Minibinder design against a Streptomyces peptidoglycan binding-like domain-containing protein

Target sequence: MDPDGAGTLREGATGPEVTELQQRLLRIPDVYRDGATSGSYDPTLTAAVARFQLWYGIRGDETGVYGNDTRAALESRTAPVSG

Starting binder: SNGADRKLSEEERKDIIAKINEALMAATADHNGNPELKKKRSALMDELEKKVKQGAKLAAKIKIAKKAIAVLKEHGLDPSGMKEVLAELEKMAA

Predicted complex (target, then binder):
């Protein structure tokens, strides 16, 4: 069963979309502590997404889950990064 | 009576965190290379997060906004955005 919408990322996800999320979060001050650009959505990334959601008032997504509201907020605060 | 003790909705609590974070990050945007400022900024936000998770009342958040103003002034930064946030919080407490 896959209840997630297209583009939603959560713990256990892997791939280039997770790497992009990690790269963007490293650019937000102090939310992705000890973070890596591993391409794997691990518990450290879950905690960082939850902190970003709390500090930036994102209300439409499950805590720790990178859904549409969290993506929109993060992308608006960061320029695209290649590599 | 003390309006600063009133119970806040979850939405109000999240909104207050975001307002303080936004004002603090805007005031320090050109100083992200200053490690002492970054440490103090991050400590304020950690304290705020802790107080919100504990269900702390509006008075605790007012105190944090005042601490943020003091930190900004100590480092020669413009506290006006945070002062606006503080004014809003004090109005909510009235």
């Amino acid at each position: 069963m896959d209840p997630d919408g297209a583009g939603t990322l959560r713990e256990g996800a892997t791939g280039p979309e997770v790497t992009e999320l990690q790269q963007r979060l490293l650019r937000i001050p102090d939310v992705y502590r000890d973070g890596a650009t591993s391409g794997s959505y691990d518990p450290t990334l879950t905690a960082a997404v939850a902190r970003f959601q709390l500090w930036y008032g994102i209300r439409g997504d499950e805590t720790g889950v990178y859904g549409n509201d969290t993506r929109a907020a993060l992308e608006s605060r960061t320029a695209p990064v290649s590599g | 009576s003390n309006g600063a003790d009133r119970k806040l909705s979850e939405e109000e609590r999240k909104d207050i965190i975001a307002k303080i974070n936004e004002a603090l990050m805007a005031a320090t945007a050109d100083h992200n290379g200053n490690p002492e400022l970054k440490k103090k900024r991050s400590a304020l936000m950690d304290e705020l997060e802790k107080k919100v998770k504990q269900g702390a009342k509006l008075a605790a958040k007012i105190k944090i906004a005042k601490k943020a103003i003091a930190v900004l002034k100590e480092h020669g930064l413009d506290p006006s955005g945070m002062k606006e946030v503080l004014a809003e919080l004090e109005k909510m407490a009235a």

All complexes described here are computer models, so both the structures and the binding outcomes are predictions rather than measurements.

1. Do I17Y and S42T compromise predicted binding relative to the reference, the best design so far and initially the starting binder? Yes, severely. The binder's Ile17, in helix 1, rests against target Leu54 and Trp55, while its Ser42, in helix 2, hydrogen-bonds to target Asp30. The mutant has no reliable binding pose, and either replacement could be responsible.

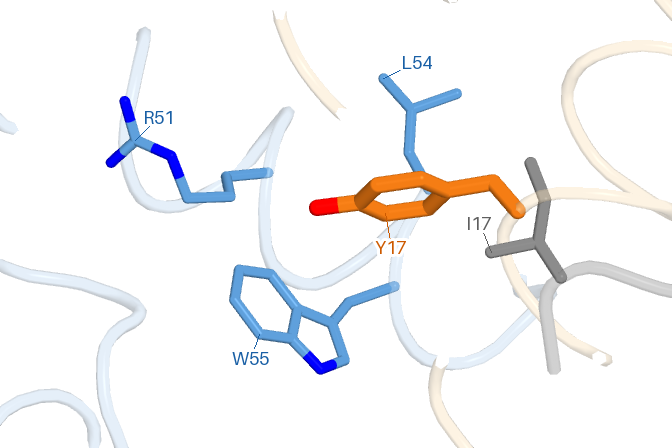
I17Y near target Arg51, Leu54 and Trp55, with the old side chain gray, the new one orange and target residues blue. Only one of the repeated predictions is pictured each time, with dashes for its possible hydrogen bonds; the text follows the consensus of the predictions, so the two can differ.

2. Could R41Q boost the binder's affinity? No, it is predicted to reduce binding sharply. Arg41, in helix 2, only grazes target Pro29, yet with glutamine the model cannot place the binder with confidence. That faint contact does not explain the loss, though the positive charge may matter near target Asp30.

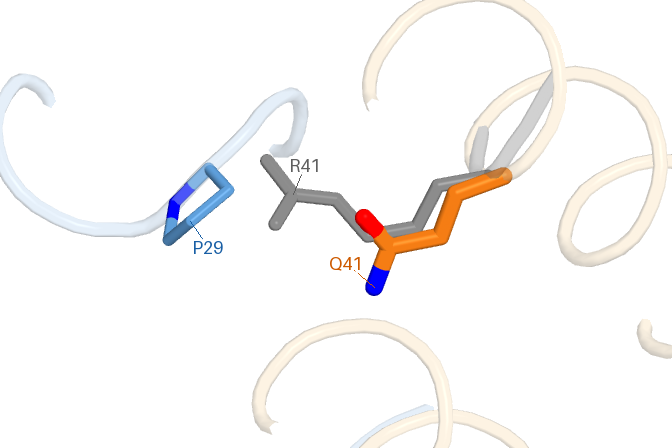
R41Q beside target Pro29.

3. Could K53I weaken the interaction? Unlikely; predicted binding stays similar, and the reference is kept. Lys53, in helix 2, just brushes target Leu54, and isoleucine makes no lasting contact. Binder Ser42 gains a hydrogen bond to target Arg33, without evident benefit.

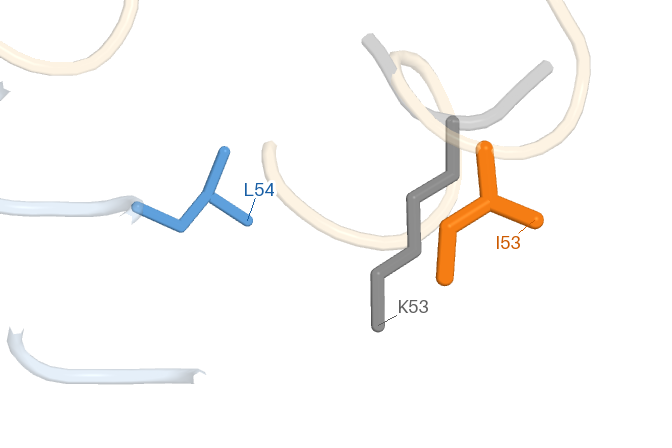
K53I beside target Leu54.

4. Does R41E weaken the interaction? Yes, greatly, according to the model. The light touch on target Pro29 again gives way to an uncertain pose. Glutamate could repel target Asp30, but neutral glutamine also fares badly, so losing arginine is the likelier common cause.

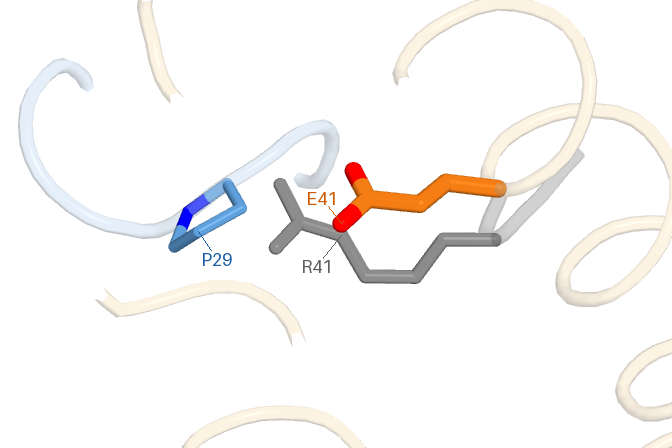
R41E beside target Pro29.

5. Do D15E and A18E compromise predicted binding? No, the mutant matches the reference, which stays. In helix 1, Asp15 forms a salt bridge with target Arg59 that Glu15 does not maintain. Ala18 skims target Trp55, Tyr56 and Gly57, whereas the longer Glu18 packs against Tyr56. The loss and gain may cancel, or both may be minor.

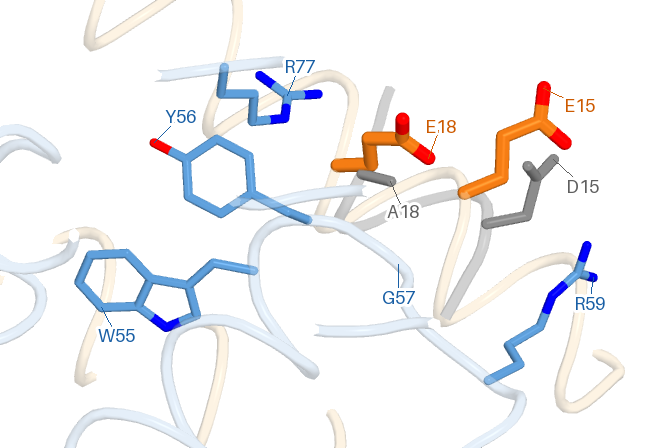
D15E and A18E with target Trp55, Tyr56, Gly57, Arg59 and Arg77.

6. Could E11M boost affinity? No, predicted binding stays level, and the replacement is not kept. Glu11, in helix 1, makes only glancing contact with target Arg59, as does methionine. The acidic group seems dispensable in this design.

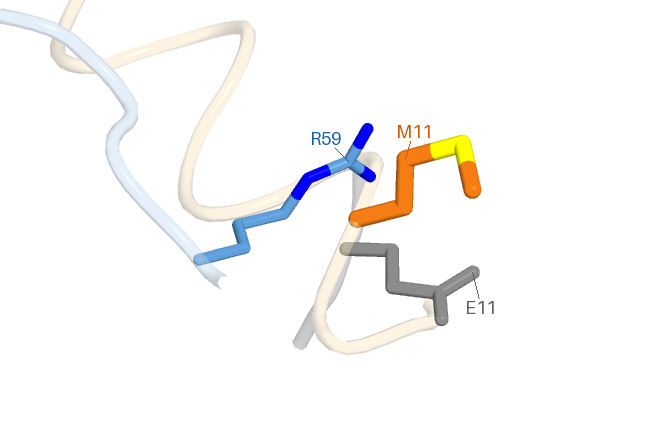
E11M beside target Arg59.

7. Could M25F weaken the interaction? Yes, the model suggests it does. Met25, in helix 1, lies against Pro29 in a target loop. Phenylalanine keeps that contact and also reaches target Asp30 and Trp55. Wider contact need not mean a better fit, and a rigid ring may suit this spot less than flexible methionine.

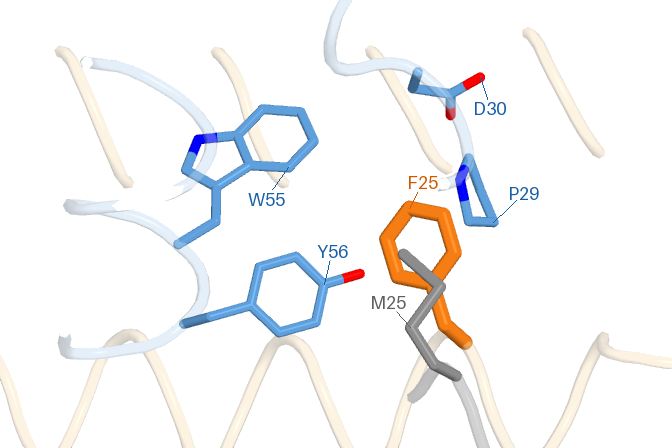
M25F with target Pro29, Asp30, Trp55 and Tyr56.

8. Does I17Y alone weaken the interaction? Yes, the predicted loss is large. Isoleucine's packing against target Leu54 and Trp55 is replaced by no dependable pose, so this replacement suffices to account for mutant 1. Tyrosine is probably too bulky or too polar for this hydrophobic patch.

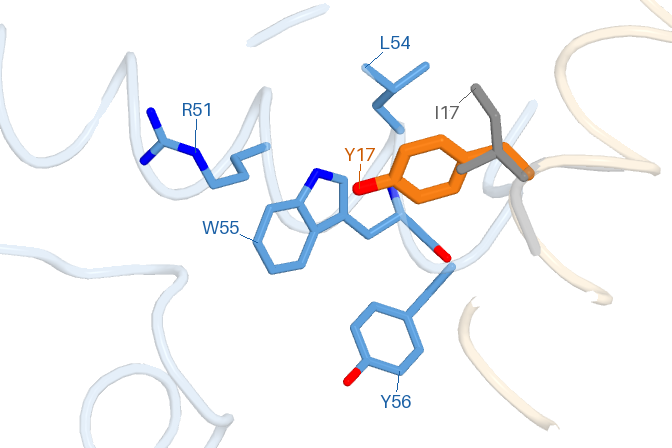
I17Y with target Arg51, Leu54, Trp55 and Tyr56.

9. Do A18L and E49D compromise predicted binding? Yes, heavily, and no convincing complex emerges. In the reference, Ala18 sits at the edge of target Trp55, Tyr56 and Gly57, while Glu49, in helix 2, packs against target Leu54 and hydrogen-bonds to Trp55. Branched leucine might crowd its site and aspartate might reach less well, but this mutant cannot separate the effects.

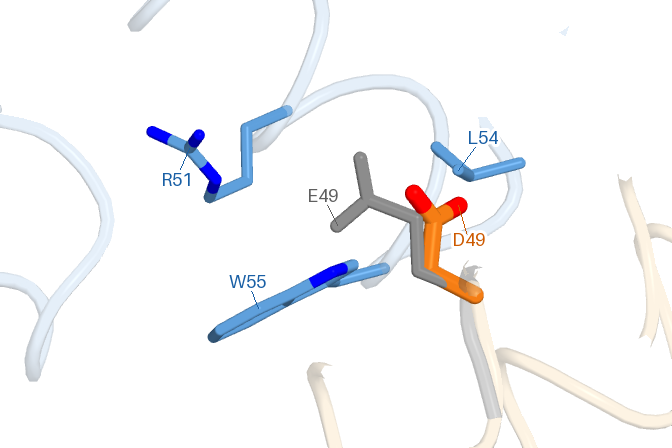
E49D with target Arg51, Leu54 and Trp55.

10. Could A18P and N21L boost affinity? No, they are predicted to reduce binding, and the pose becomes uncertain. Asn21, in helix 1, nestles against target Trp55 and Tyr56, hydrogen-bonding to the Trp55 backbone and to Tyr56. Leucine's side chain cannot form such bonds, and proline in place of Ala18 may distort the helix. Either could explain the decline.

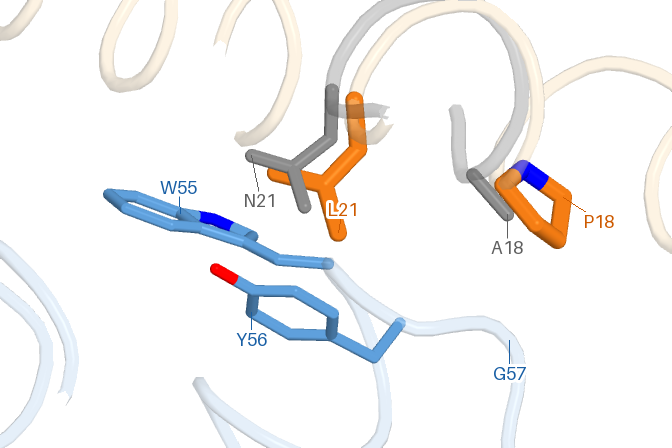
A18P and N21L with target Trp55, Tyr56 and Gly57.

11. Could I17L weaken the interaction? Unlikely; the model has it strengthening, and this mutant becomes the reference. Leucine packs against target Leu54 and Trp55 just as isoleucine does, so the contacts alone do not explain the gain. It keeps the same size and hydrophobicity but branches farther from the backbone, which may fit better and generally favors a helix.

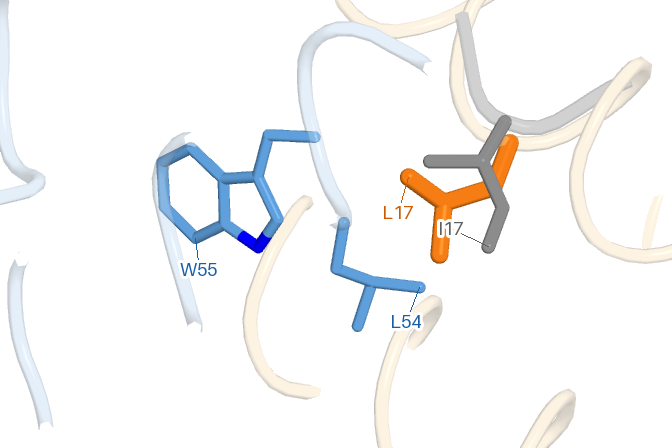
I17L against target Leu54 and Trp55.

12. Do E11I and L17F weaken the interaction? Yes, the model predicts a steep drop and finds no trustworthy pose. In the new reference, Glu11 forms a salt bridge with target Arg59, which isoleucine cannot do. Phenylalanine puts a ring where Leu17 meets target Leu54 and Trp55. The earlier tyrosine result makes that ring a suspect, although L17F is not tested alone.

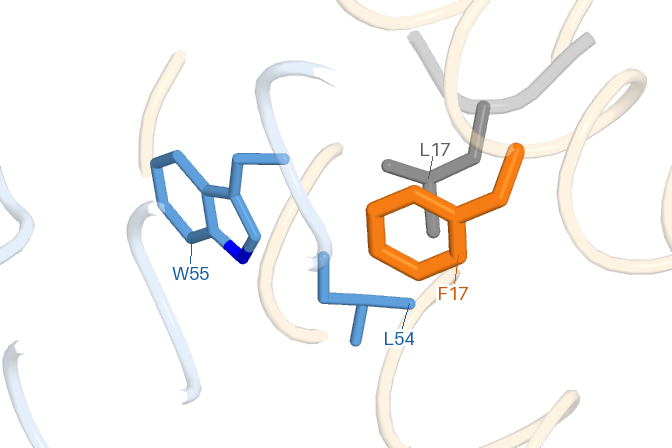
L17F beside target Leu54 and Trp55.

13. Does N21R compromise predicted binding? Yes, badly. Asn21 hydrogen-bonds to the backbone of target Trp55 and packs against Trp55 and Tyr56, whereas the arginine mutant has no clear binding pose. Arginine can donate hydrogen bonds too, but its length and charge probably do not suit a site that a short amide fills.

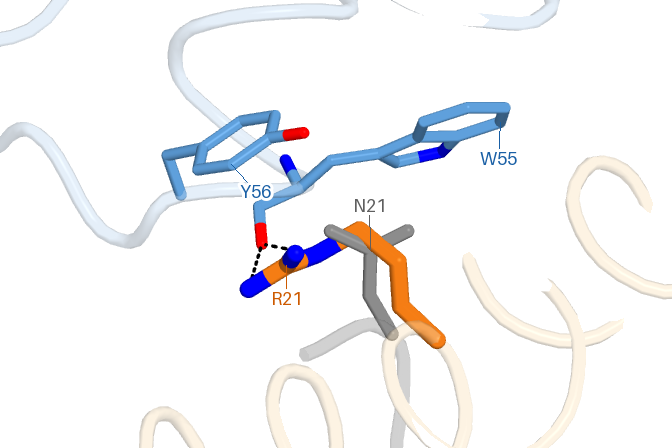
N21R beside target Trp55 and Tyr56.

14. Could K38E and D46W boost affinity? No, predicted binding falls far, with no reliable pose. In helix 2, Lys38 lies just within reach of target Asp30, and Asp46 forms a salt bridge with target Arg33. One replacement brings like charges together and the other trades an ion pair for a bulky ring. Both plausibly harm the match to this charged loop, in unknown shares.

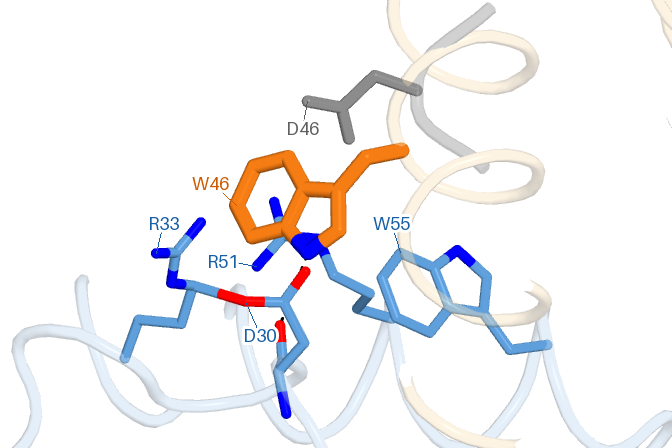
D46W with target Asp30, Arg33, Arg51 and Trp55.

15. Could R41A weaken the interaction? Yes, by a wide margin in the model, which no longer settles on a pose. In the current reference, Arg41 forms a salt bridge with target Asp30, which alanine cannot supply. Glutamine, glutamate and alanine all lack the positive charge, suggesting that this pairing helps position the binder.

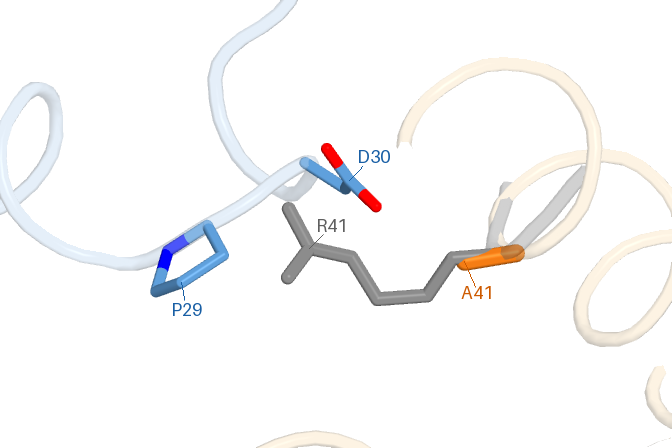
R41A beside target Pro29 and Asp30.

16. Do K61F and A94Q weaken the interaction? No, it is predicted to tighten, and both replacements enter the reference. Position 61, in helix 3, and position 94, at the binder's C-terminus, make no persistent target contact before or after. The contacts offer no explanation; an effect on the binder's own fold is possible, but neither replacement can be credited alone.

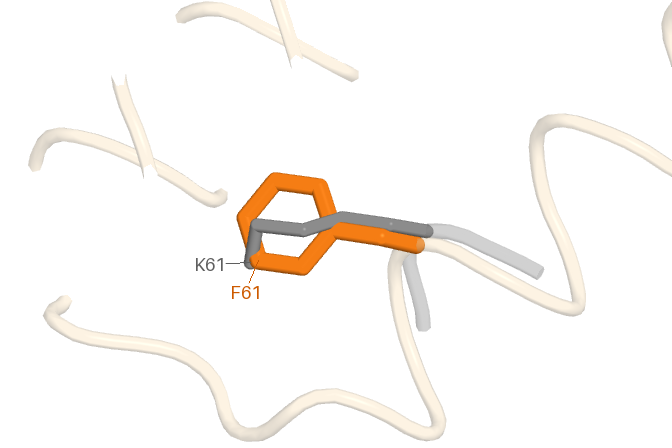
K61F, with no target residue close enough to be drawn.

17. Does S42M compromise predicted binding? No, it is an improvement and is carried forward. Ser42 hydrogen-bonds to target Arg33, whereas methionine packs against both Asp30 and Arg33. Binder Lys38 also gains packing and a salt bridge with Asp30. The long, flexible side chain probably fills space along the target loop and helps the neighboring charges pair.

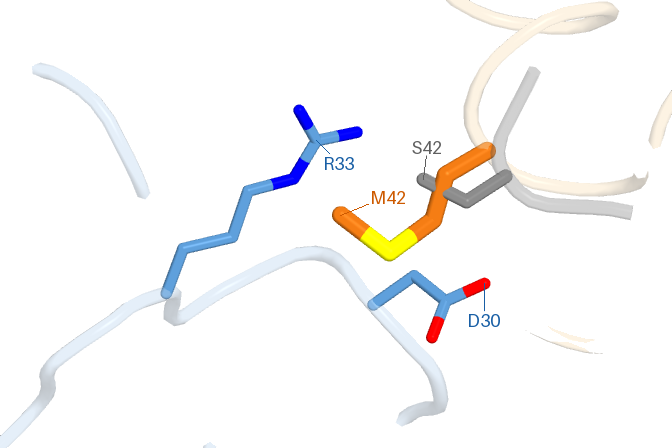
S42M against target Asp30 and Arg33.

18. Could E49D alone boost affinity? No, it is predicted to reduce binding. Glu49 forms a salt bridge with target Arg51, packs against Leu54 and hydrogen-bonds to Trp55. Aspartate, one carbon shorter, keeps only the hydrogen bond. Binder Met25 also loses contact with Trp55, and binder Lys38 with Asp30. Since the charge is unchanged, reach appears to matter.

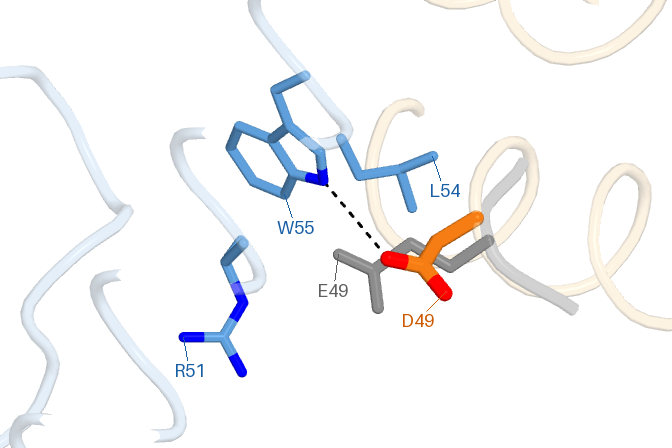
E49D with target Arg51, Leu54 and Trp55.

The best design is mutant 17, which carries I17L, S42M, K61F and A94Q. It has a confidently modeled interface and is predicted to bind far better than the starting binder.

Final binder: SNGADRKLSEEERKDILAKINEALMAATADHNGNPELKKKRMALMDELEKKVKQGAKLAAFIKIAKKAIAVLKEHGLDPSGMKEVLAELEKMAQ

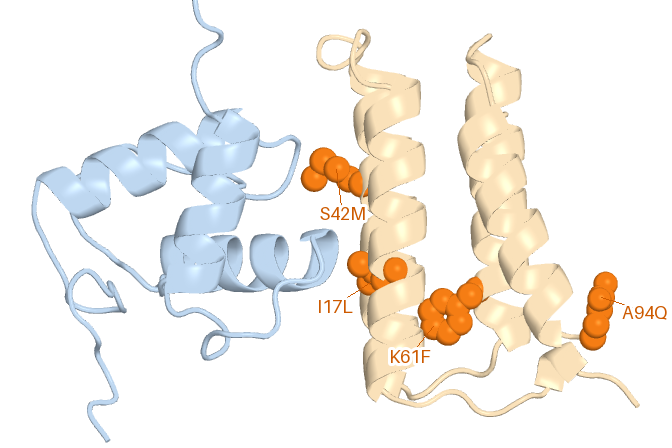
The final complex, with the target pale blue, the binder pale orange and the side chains that differ from the start as orange spheres.

The predictions favor a binder that covers the target's helical Leu54 and Trp55 with aliphatic side chains, supplied here by Leu17, Met25 and Met45. They favor a short amide at position 21 to hydrogen-bond to the Trp55 backbone, and glutamate at 49, long enough to reach target Arg51 as well as Leu54 and Trp55.

Along the target's charged loop, the models favor arginine at 41 facing Asp30 and methionine at 42 lying against Asp30 and Arg33. Binder Lys38 and Asp46 complete the charge pairing, though they are only tested together. Binder Glu11, Lys14 and Asp15 meet target Arg59, but the acidic contacts there appear more forgiving.

The predictions argue against aromatic rings at 17 or 25, arginine at 21, a shorter acid at 49 and giving up Arg41. Overall, they favor side chains of the right length and charge over added bulk.